A site rich in leucine, phenylalanine and alanine poses an awkward chemical problem. It offers plenty of greasy surface but few polar groups to fix a partner in one orientation, and its charges come mostly from flexible lysines. Here that site belonged to a DUF2059 domain-containing protein from Flavobacterium, and the binder was a 76-residue miniprotein. All structures and outcomes below are unverified predictions from a structural model.

Target sequence: MKKKLLIMSMLFGVFSFSNAQSIGDLTKSANSTASKAASAATNSFDVAGIANQVMGLLSPKLKLSESQKPLVNSLVNELLNKKKNILPTAVSDKAGYASKMTAIRDLFPAKMKKIIKPEQYTALLGLLPKSASSPSVLTKMLY

Starting binder: SNPLAGMSFEEQFRRPVYKPVLRALVRKVLAMQLKANGASKKLVRRARRTRRRAFREMDKMGPDELEEQIEGILNA

Each round mutated the best binder so far, called the parent. The starting design had no reliable docking position.

## Round 1: position 21

With valine 21 changed to glutamine in the binder's first helix, predicted binding appeared diminished. Neither version docked convincingly, so no contact explains the drop.

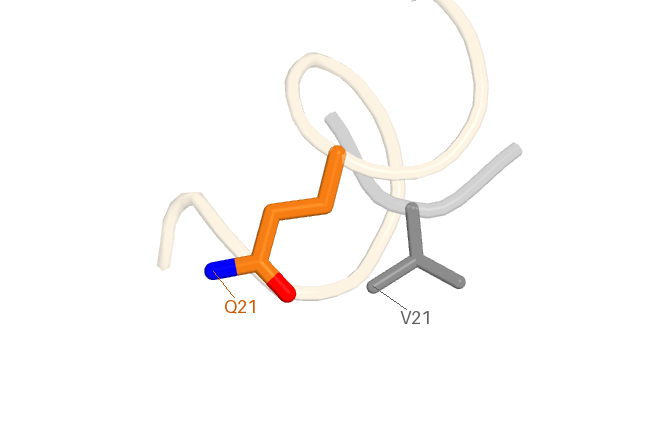
Valine 21 to glutamine, with the old binder overlaid on the new pose, old side chain gray and new orange, and no target residue (otherwise blue) near enough to draw. The close-ups each come from a single predicted structure, whose polar contacts are dashed; only those that persist from model to model count as bonds in the text.

## Round 2: positions 58 and 67

Once methionine 58 became arginine and glutamate 67 became aspartate, the binder was predicted to bind more loosely. These mutations, in the second and third helices, left its placement unresolved.

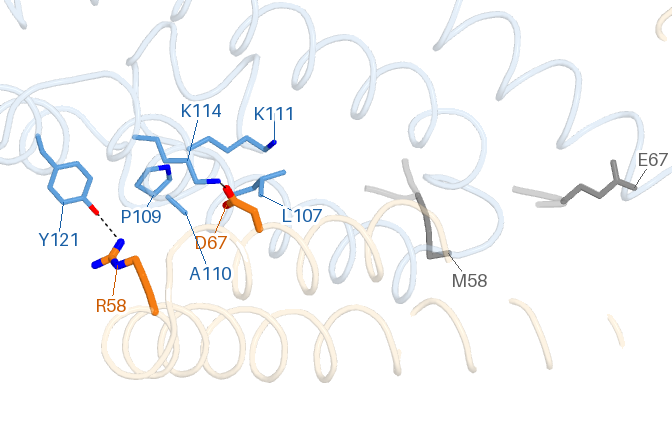
Methionine 58 to arginine and glutamate 67 to aspartate, overlaid on the new pose near the target's Leu107, Lys111 and Tyr121.

## Round 3: positions 21 and 67

Valine 21 to alanine with glutamate 67 to arginine seemed to diminish predicted affinity. A side chain shrank and a charge reversed, but there was still no dependable interface to interpret.

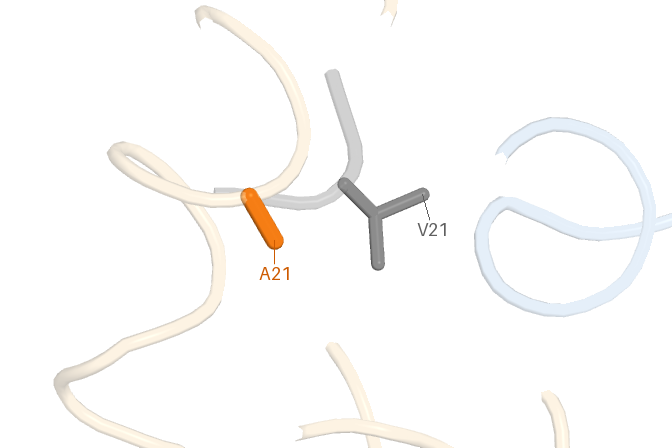
Valine 21 to alanine, overlaid on the new pose, with no target residue in range.

## Round 4: positions 68 and 69

Against the parent, glutamate 68 to leucine with glutamine 69 to tyrosine ranked lower for predicted binding. Extra hydrophobic bulk on the third helix did not settle the docking.

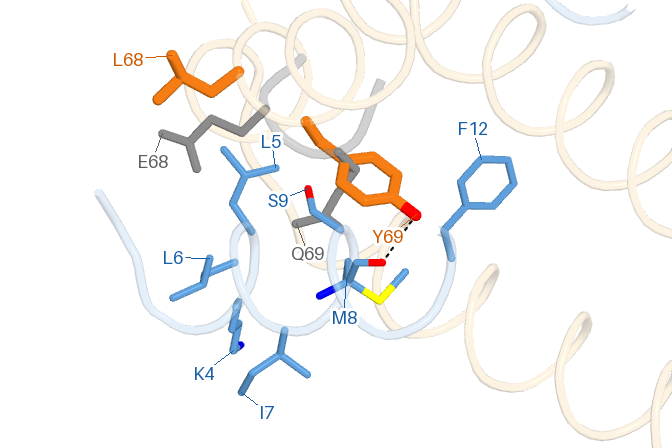
Glutamate 68 to leucine and glutamine 69 to tyrosine beside the target's Lys4, Ile7 and Met8.

## Round 5: positions 13 and 28

With phenylalanine 13 changed to leucine and lysine 28 to histidine, both in the first helix, modelled binding appeared weaker. The pose stayed too uncertain to say why.

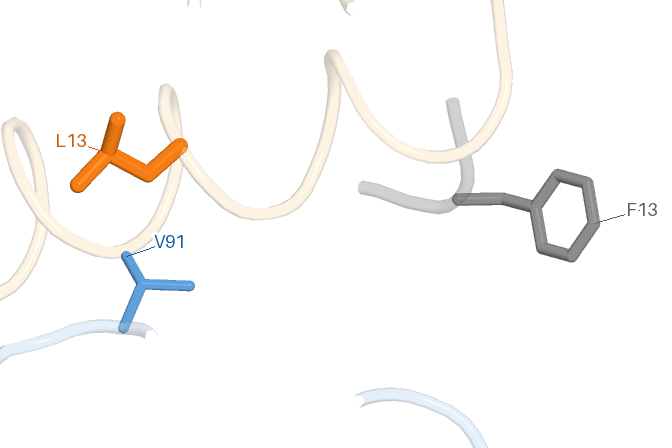
Phenylalanine 13 to leucine, overlaid on the new pose near the target's Val91.

## Round 6: positions 10 and 67

After glutamate 10 went to arginine and glutamate 67 to serine, the binder was expected to hold more loosely. The more positive variant found no clear position either, and the starting design remained the parent.

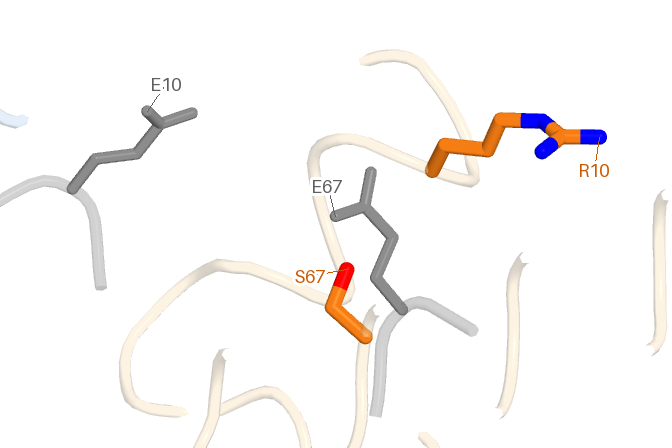
Glutamate 10 to arginine and glutamate 67 to serine, overlaid on the new pose, with no target residue in range.

## Round 7: positions 69 and 76

Glutamine 69 to asparagine with alanine 76 to methionine seemed to enhance predicted affinity, and both were kept. A credible pose emerged. Asn69, in the third helix, hydrogen-bonded to the target's backbone at Lys3, Leu6 and Ile7, while the binder's terminal Met76 nestled against the target's Met8, Phe12 and Leu26. The amide plausibly supplied direction and the methionine nonpolar burial, though neither was tested alone.

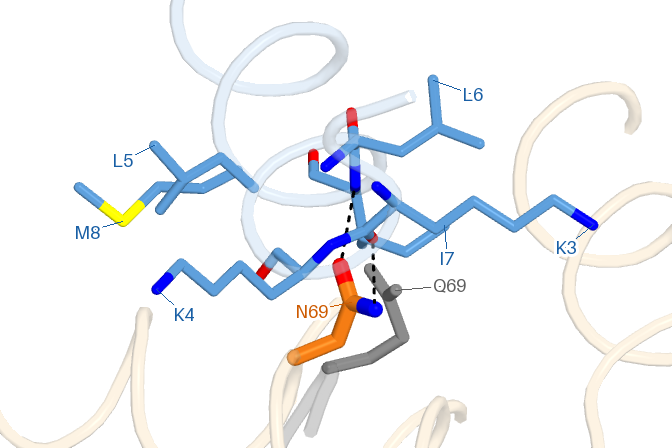
Glutamine 69 to asparagine beside the target's Lys3 through Met8.

## Round 8: positions 17 and 32

Valine 17 to isoleucine with methionine 32 to isoleucine ranked about level with the parent for predicted binding, and was not kept. Both sit in the first helix. Ile17 met the target's Ala38 and Ala41 as valine had, while Ile32 retained the target's Leu26 but lost Asp25 and Ser29, apparently at little cost.

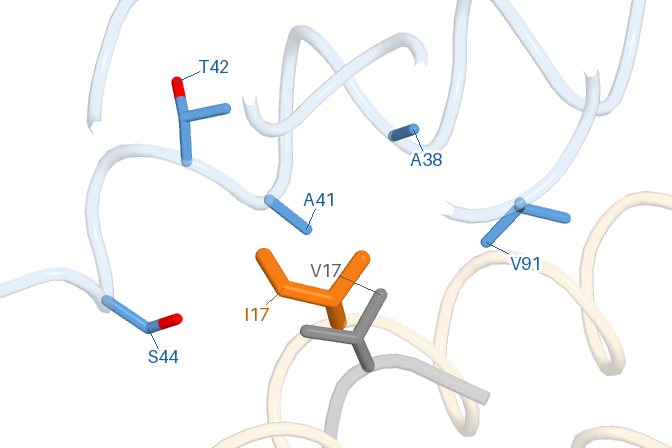
Valine 17 to isoleucine near the target's Ala38, Ala41 and Val91.

## Round 9: positions 8 and 33

With serine 8 changed to methionine and glutamine 33 to isoleucine, predicted binding appeared diminished. The pose became unreliable again. The loop residue Ser8 had lacked a steady partner, but Gln33 in the first helix had hydrogen-bonded to the target's backbone at Leu11 and Phe15. Isoleucine's side chain cannot do that, which may have contributed.

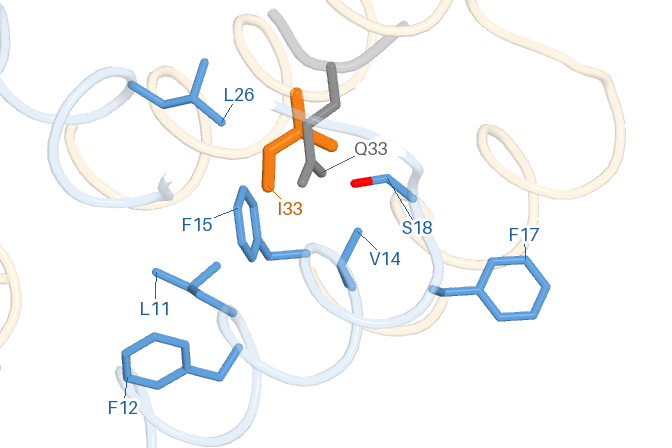
Glutamine 33 to isoleucine near the target's Leu11, Phe15 and Phe17.

## Round 10: positions 9 and 73

Once phenylalanine 9 became glutamine and isoleucine 73 became asparagine, the binder was predicted to bind more loosely. Phe9 had leaned on the target's Lys140, and Ile73 had grazed its Ile7, Met8, Leu11 and Ala30. The variant had no trustworthy pose, perhaps because amides suit such greasy contacts poorly.

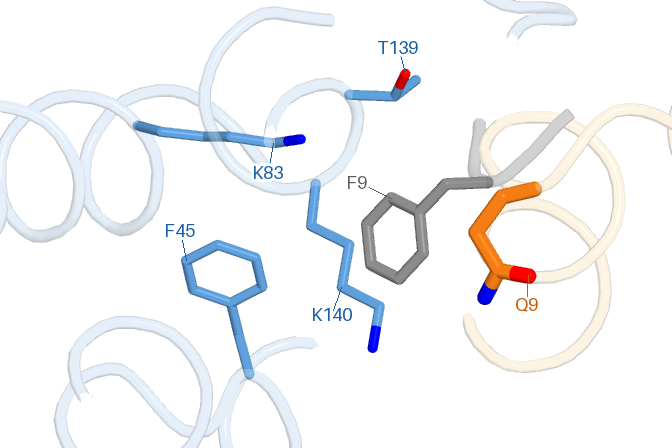
Phenylalanine 9 to glutamine, overlaid on the earlier design's pose near the target's Phe45, Lys83 and Lys140.

## Round 11: positions 20 and 50

Proline 20 to alanine with threonine 50 to isoleucine seemed to enhance predicted affinity greatly, making a new parent. Pro20 had rested on the target's Ala41, whereas Ala20 only brushed Thr33 and Ala37. In the second helix, Ile50 kept threonine's contact with the target's Met10 but lost Val14.

The whole pose shifted, bringing the binder's Phe9 onto the target's Lys83 and Leu87, and the binder's Glu10 onto the target's Tyr97. Proline cannot donate a backbone hydrogen bond, so its removal may have let the first helix reseat, although isoleucine's greasier surface could also have helped.

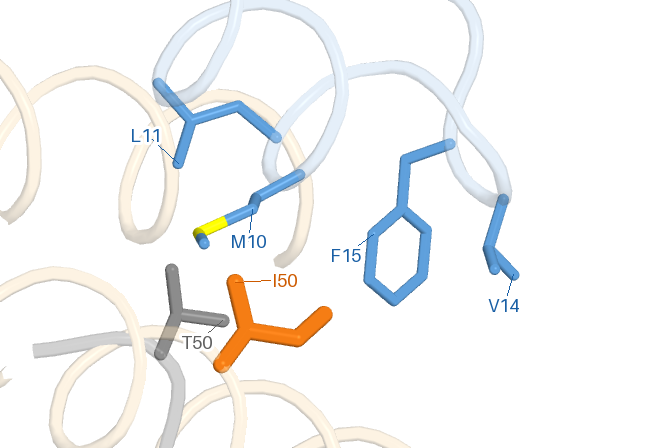
Threonine 50 to isoleucine near the target's Met10, Leu11 and Val14.

## Round 12: position 16

Compared with the parent, proline 16 to valine ranked higher for predicted binding and was carried forward. Proline had made no lasting contact, and valine merely skimmed the target's Ala41. Nearby, the binder's Phe13 traded the target's Thr42 and Ala90 for Ala38 and Pro88. The benefit probably came from a better-seated first helix, and it survived the loss of a salt bridge between the binder's Glu67 and the target's Lys94.

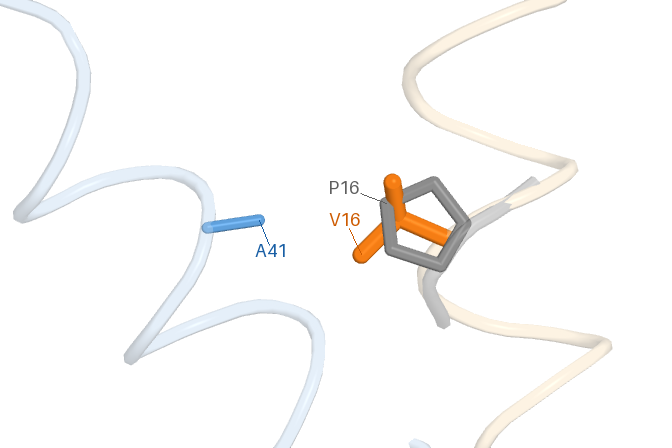
Proline 16 to valine beside the target's Ala41.

## Round 13: positions 10 and 74

With glutamate 10 changed to isoleucine and leucine 74 to arginine, modelled binding appeared sharply diminished. Ile10 kept the target's Tyr97 but exchanged Lys94 for Ala90. Arg74, in the third helix, gave up leucine's packing on the target's Leu26 for a hydrogen bond to Asn31, and the binder's Lys28 and Met32 also lost contacts around Leu26. A charge there may have disrupted a nonpolar cluster.

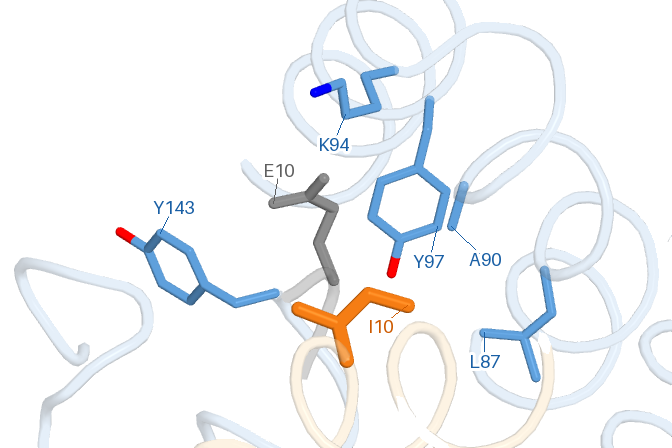
Glutamate 10 to isoleucine near the target's Ala90, Lys94 and Tyr97.

## Round 14: position 57

Once glutamate 57 became threonine, the binder was predicted to bind about as before, so the parent stayed. This second-helix residue still lay against the target's Leu6 and Met10, and added Ile7. Its charge was apparently dispensable.

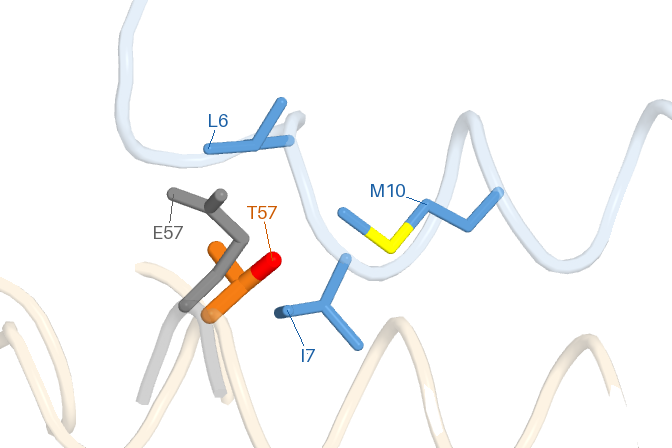
Glutamate 57 to threonine near the target's Leu6, Ile7 and Met10.

## Round 15: positions 46 and 74

Arginine 46 to alanine with leucine 74 to glycine seemed to diminish predicted affinity severely. Position 46 lost only a glancing contact with the target's Val14. Gly74 left the target's Leu26 and just reached Ile23, while the binder's Lys28 again parted from the target's Asp25 and Ser29. Two very different replacements now implicated Leu74, though each came with a second mutation.

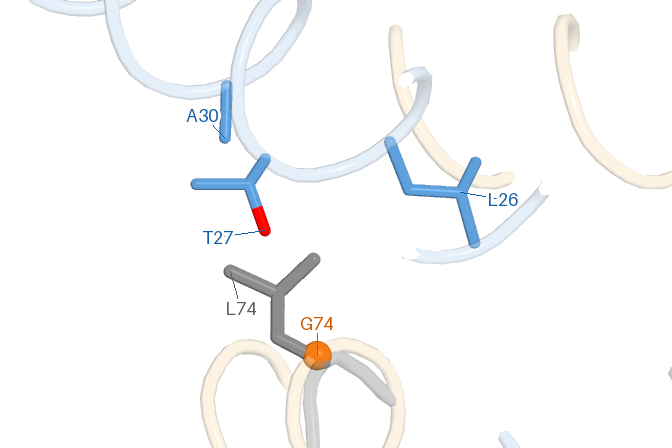
Leucine 74 to glycine near the target's Leu26, Thr27 and Ala30.

## Round 16: positions 30 and 33

Leucine 30 to phenylalanine with glutamine 33 to phenylalanine ranked about equal to the parent for predicted binding, and was set aside. Phe30 kept leucine's contact with the target's Leu11. Phe33 lost the backbone hydrogen bond to that residue and moved from the target's Phe15 to Val14. The bond was therefore not essential here, perhaps because aromatic packing compensated.

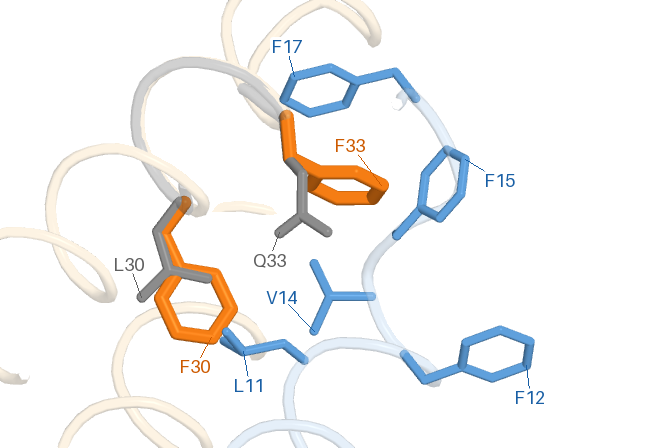
Leucine 30 and glutamine 33 to phenylalanine near the target's Leu11, Val14 and Phe15.

## Round 17: positions 69 and 72

With asparagine 69 returned to glutamine and glycine 72 changed to alanine, predicted binding appeared essentially unaffected, leaving the parent in place. Gln69 still hydrogen-bonded to the target's backbone, using Lys4 in place of Leu6, and Ala72 added a faint touch on the target's Leu5. Either amide seemed workable in this setting.

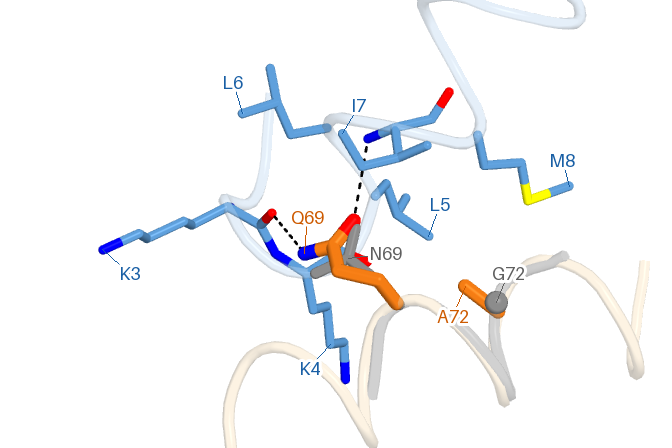
Asparagine 69 to glutamine and glycine 72 to alanine beside the target's Lys3 through Met8.

## Round 18: positions 13 and 17

Once phenylalanine 13 became tyrosine and valine 17 became threonine, the binder was predicted to bind far more loosely. Both kept their packing partners, and Tyr13 even gained hydrogen bonds to the target's Thr42 and the backbone of Ala38. However, the binder's Phe9, Glu10 and Arg14 each lost a contact. Burying hydroxyls among the target's alanines, Leu87 and Val91 may have cost more in displaced water than the bonds repaid.

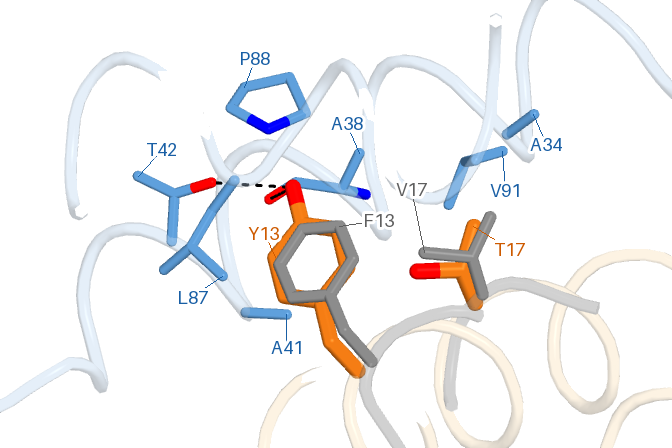
Phenylalanine 13 to tyrosine and valine 17 to threonine near the target's Ala38, Thr42, Leu87 and Val91.

## Round 19: positions 65 and 73

Glutamate 65 to aspartate with isoleucine 73 to valine seemed to leave predicted affinity roughly intact, and was not adopted. Shorter Asp65 lost the salt bridge to the target's Lys3, and Val73 kept the target's Leu11 but lost Met8. The third helix apparently tolerated this trimming.

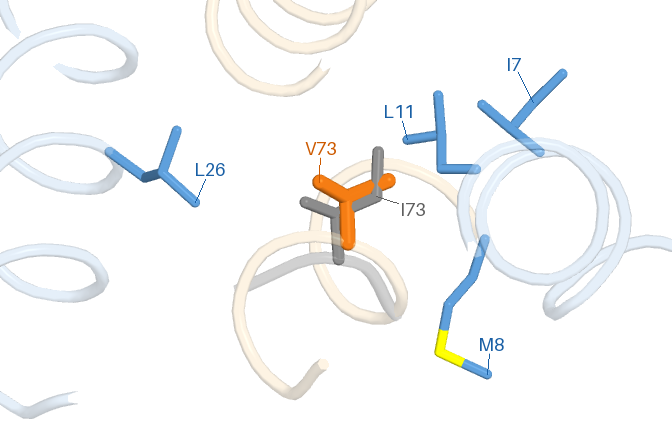
Isoleucine 73 to valine near the target's Ile7, Met8 and Leu11.

## What this target wants

The best design came from round 12 and carried Val16, Ala20, Ile50, Asn69 and Met76. Its interface was confidently modelled, and its predicted binding ranked far above the start.

Final binder: SNPLAGMSFEEQFRRVVYKAVLRALVRKVLAMQLKANGASKKLVRRARRIRRRAFREMDKMGPDELEENIEGILNM

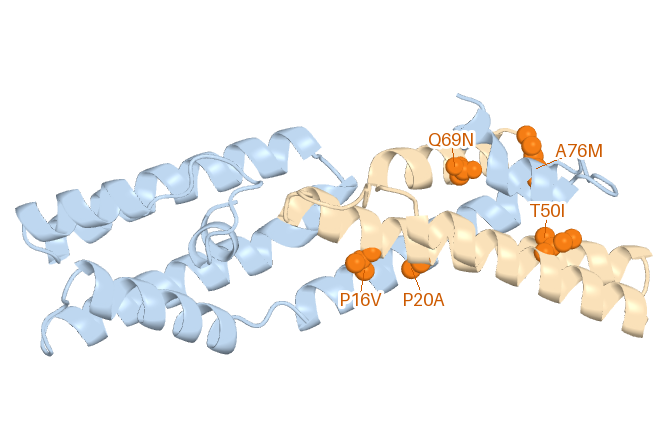
The final complex, with the target pale blue, the binder pale orange and the mutated side chains as orange spheres.

The predictions favor a largely nonpolar face on the binder's first helix, without prolines at 16 and 20. Phe9, Phe13 and Val17 cover the target's alanine-rich helix and its Leu87 and Val91. The binder's Leu25, Val29, Ile73, Leu74 and Met76 supply hydrophobic side chains for the patch around the target's Leu11, Phe12 and Leu26, while Ile50 rests on the target's Met10. An amide at binder position 69 suits the backbone near the target's Lys3.

The modelled salt bridges looked expendable, and positions 33 and 57 allowed some variety. Judging from paired mutations, the predictions argue most strongly against adding hydroxyls at 13 and 17 together, and against replacing Leu74 with a charged residue or glycine.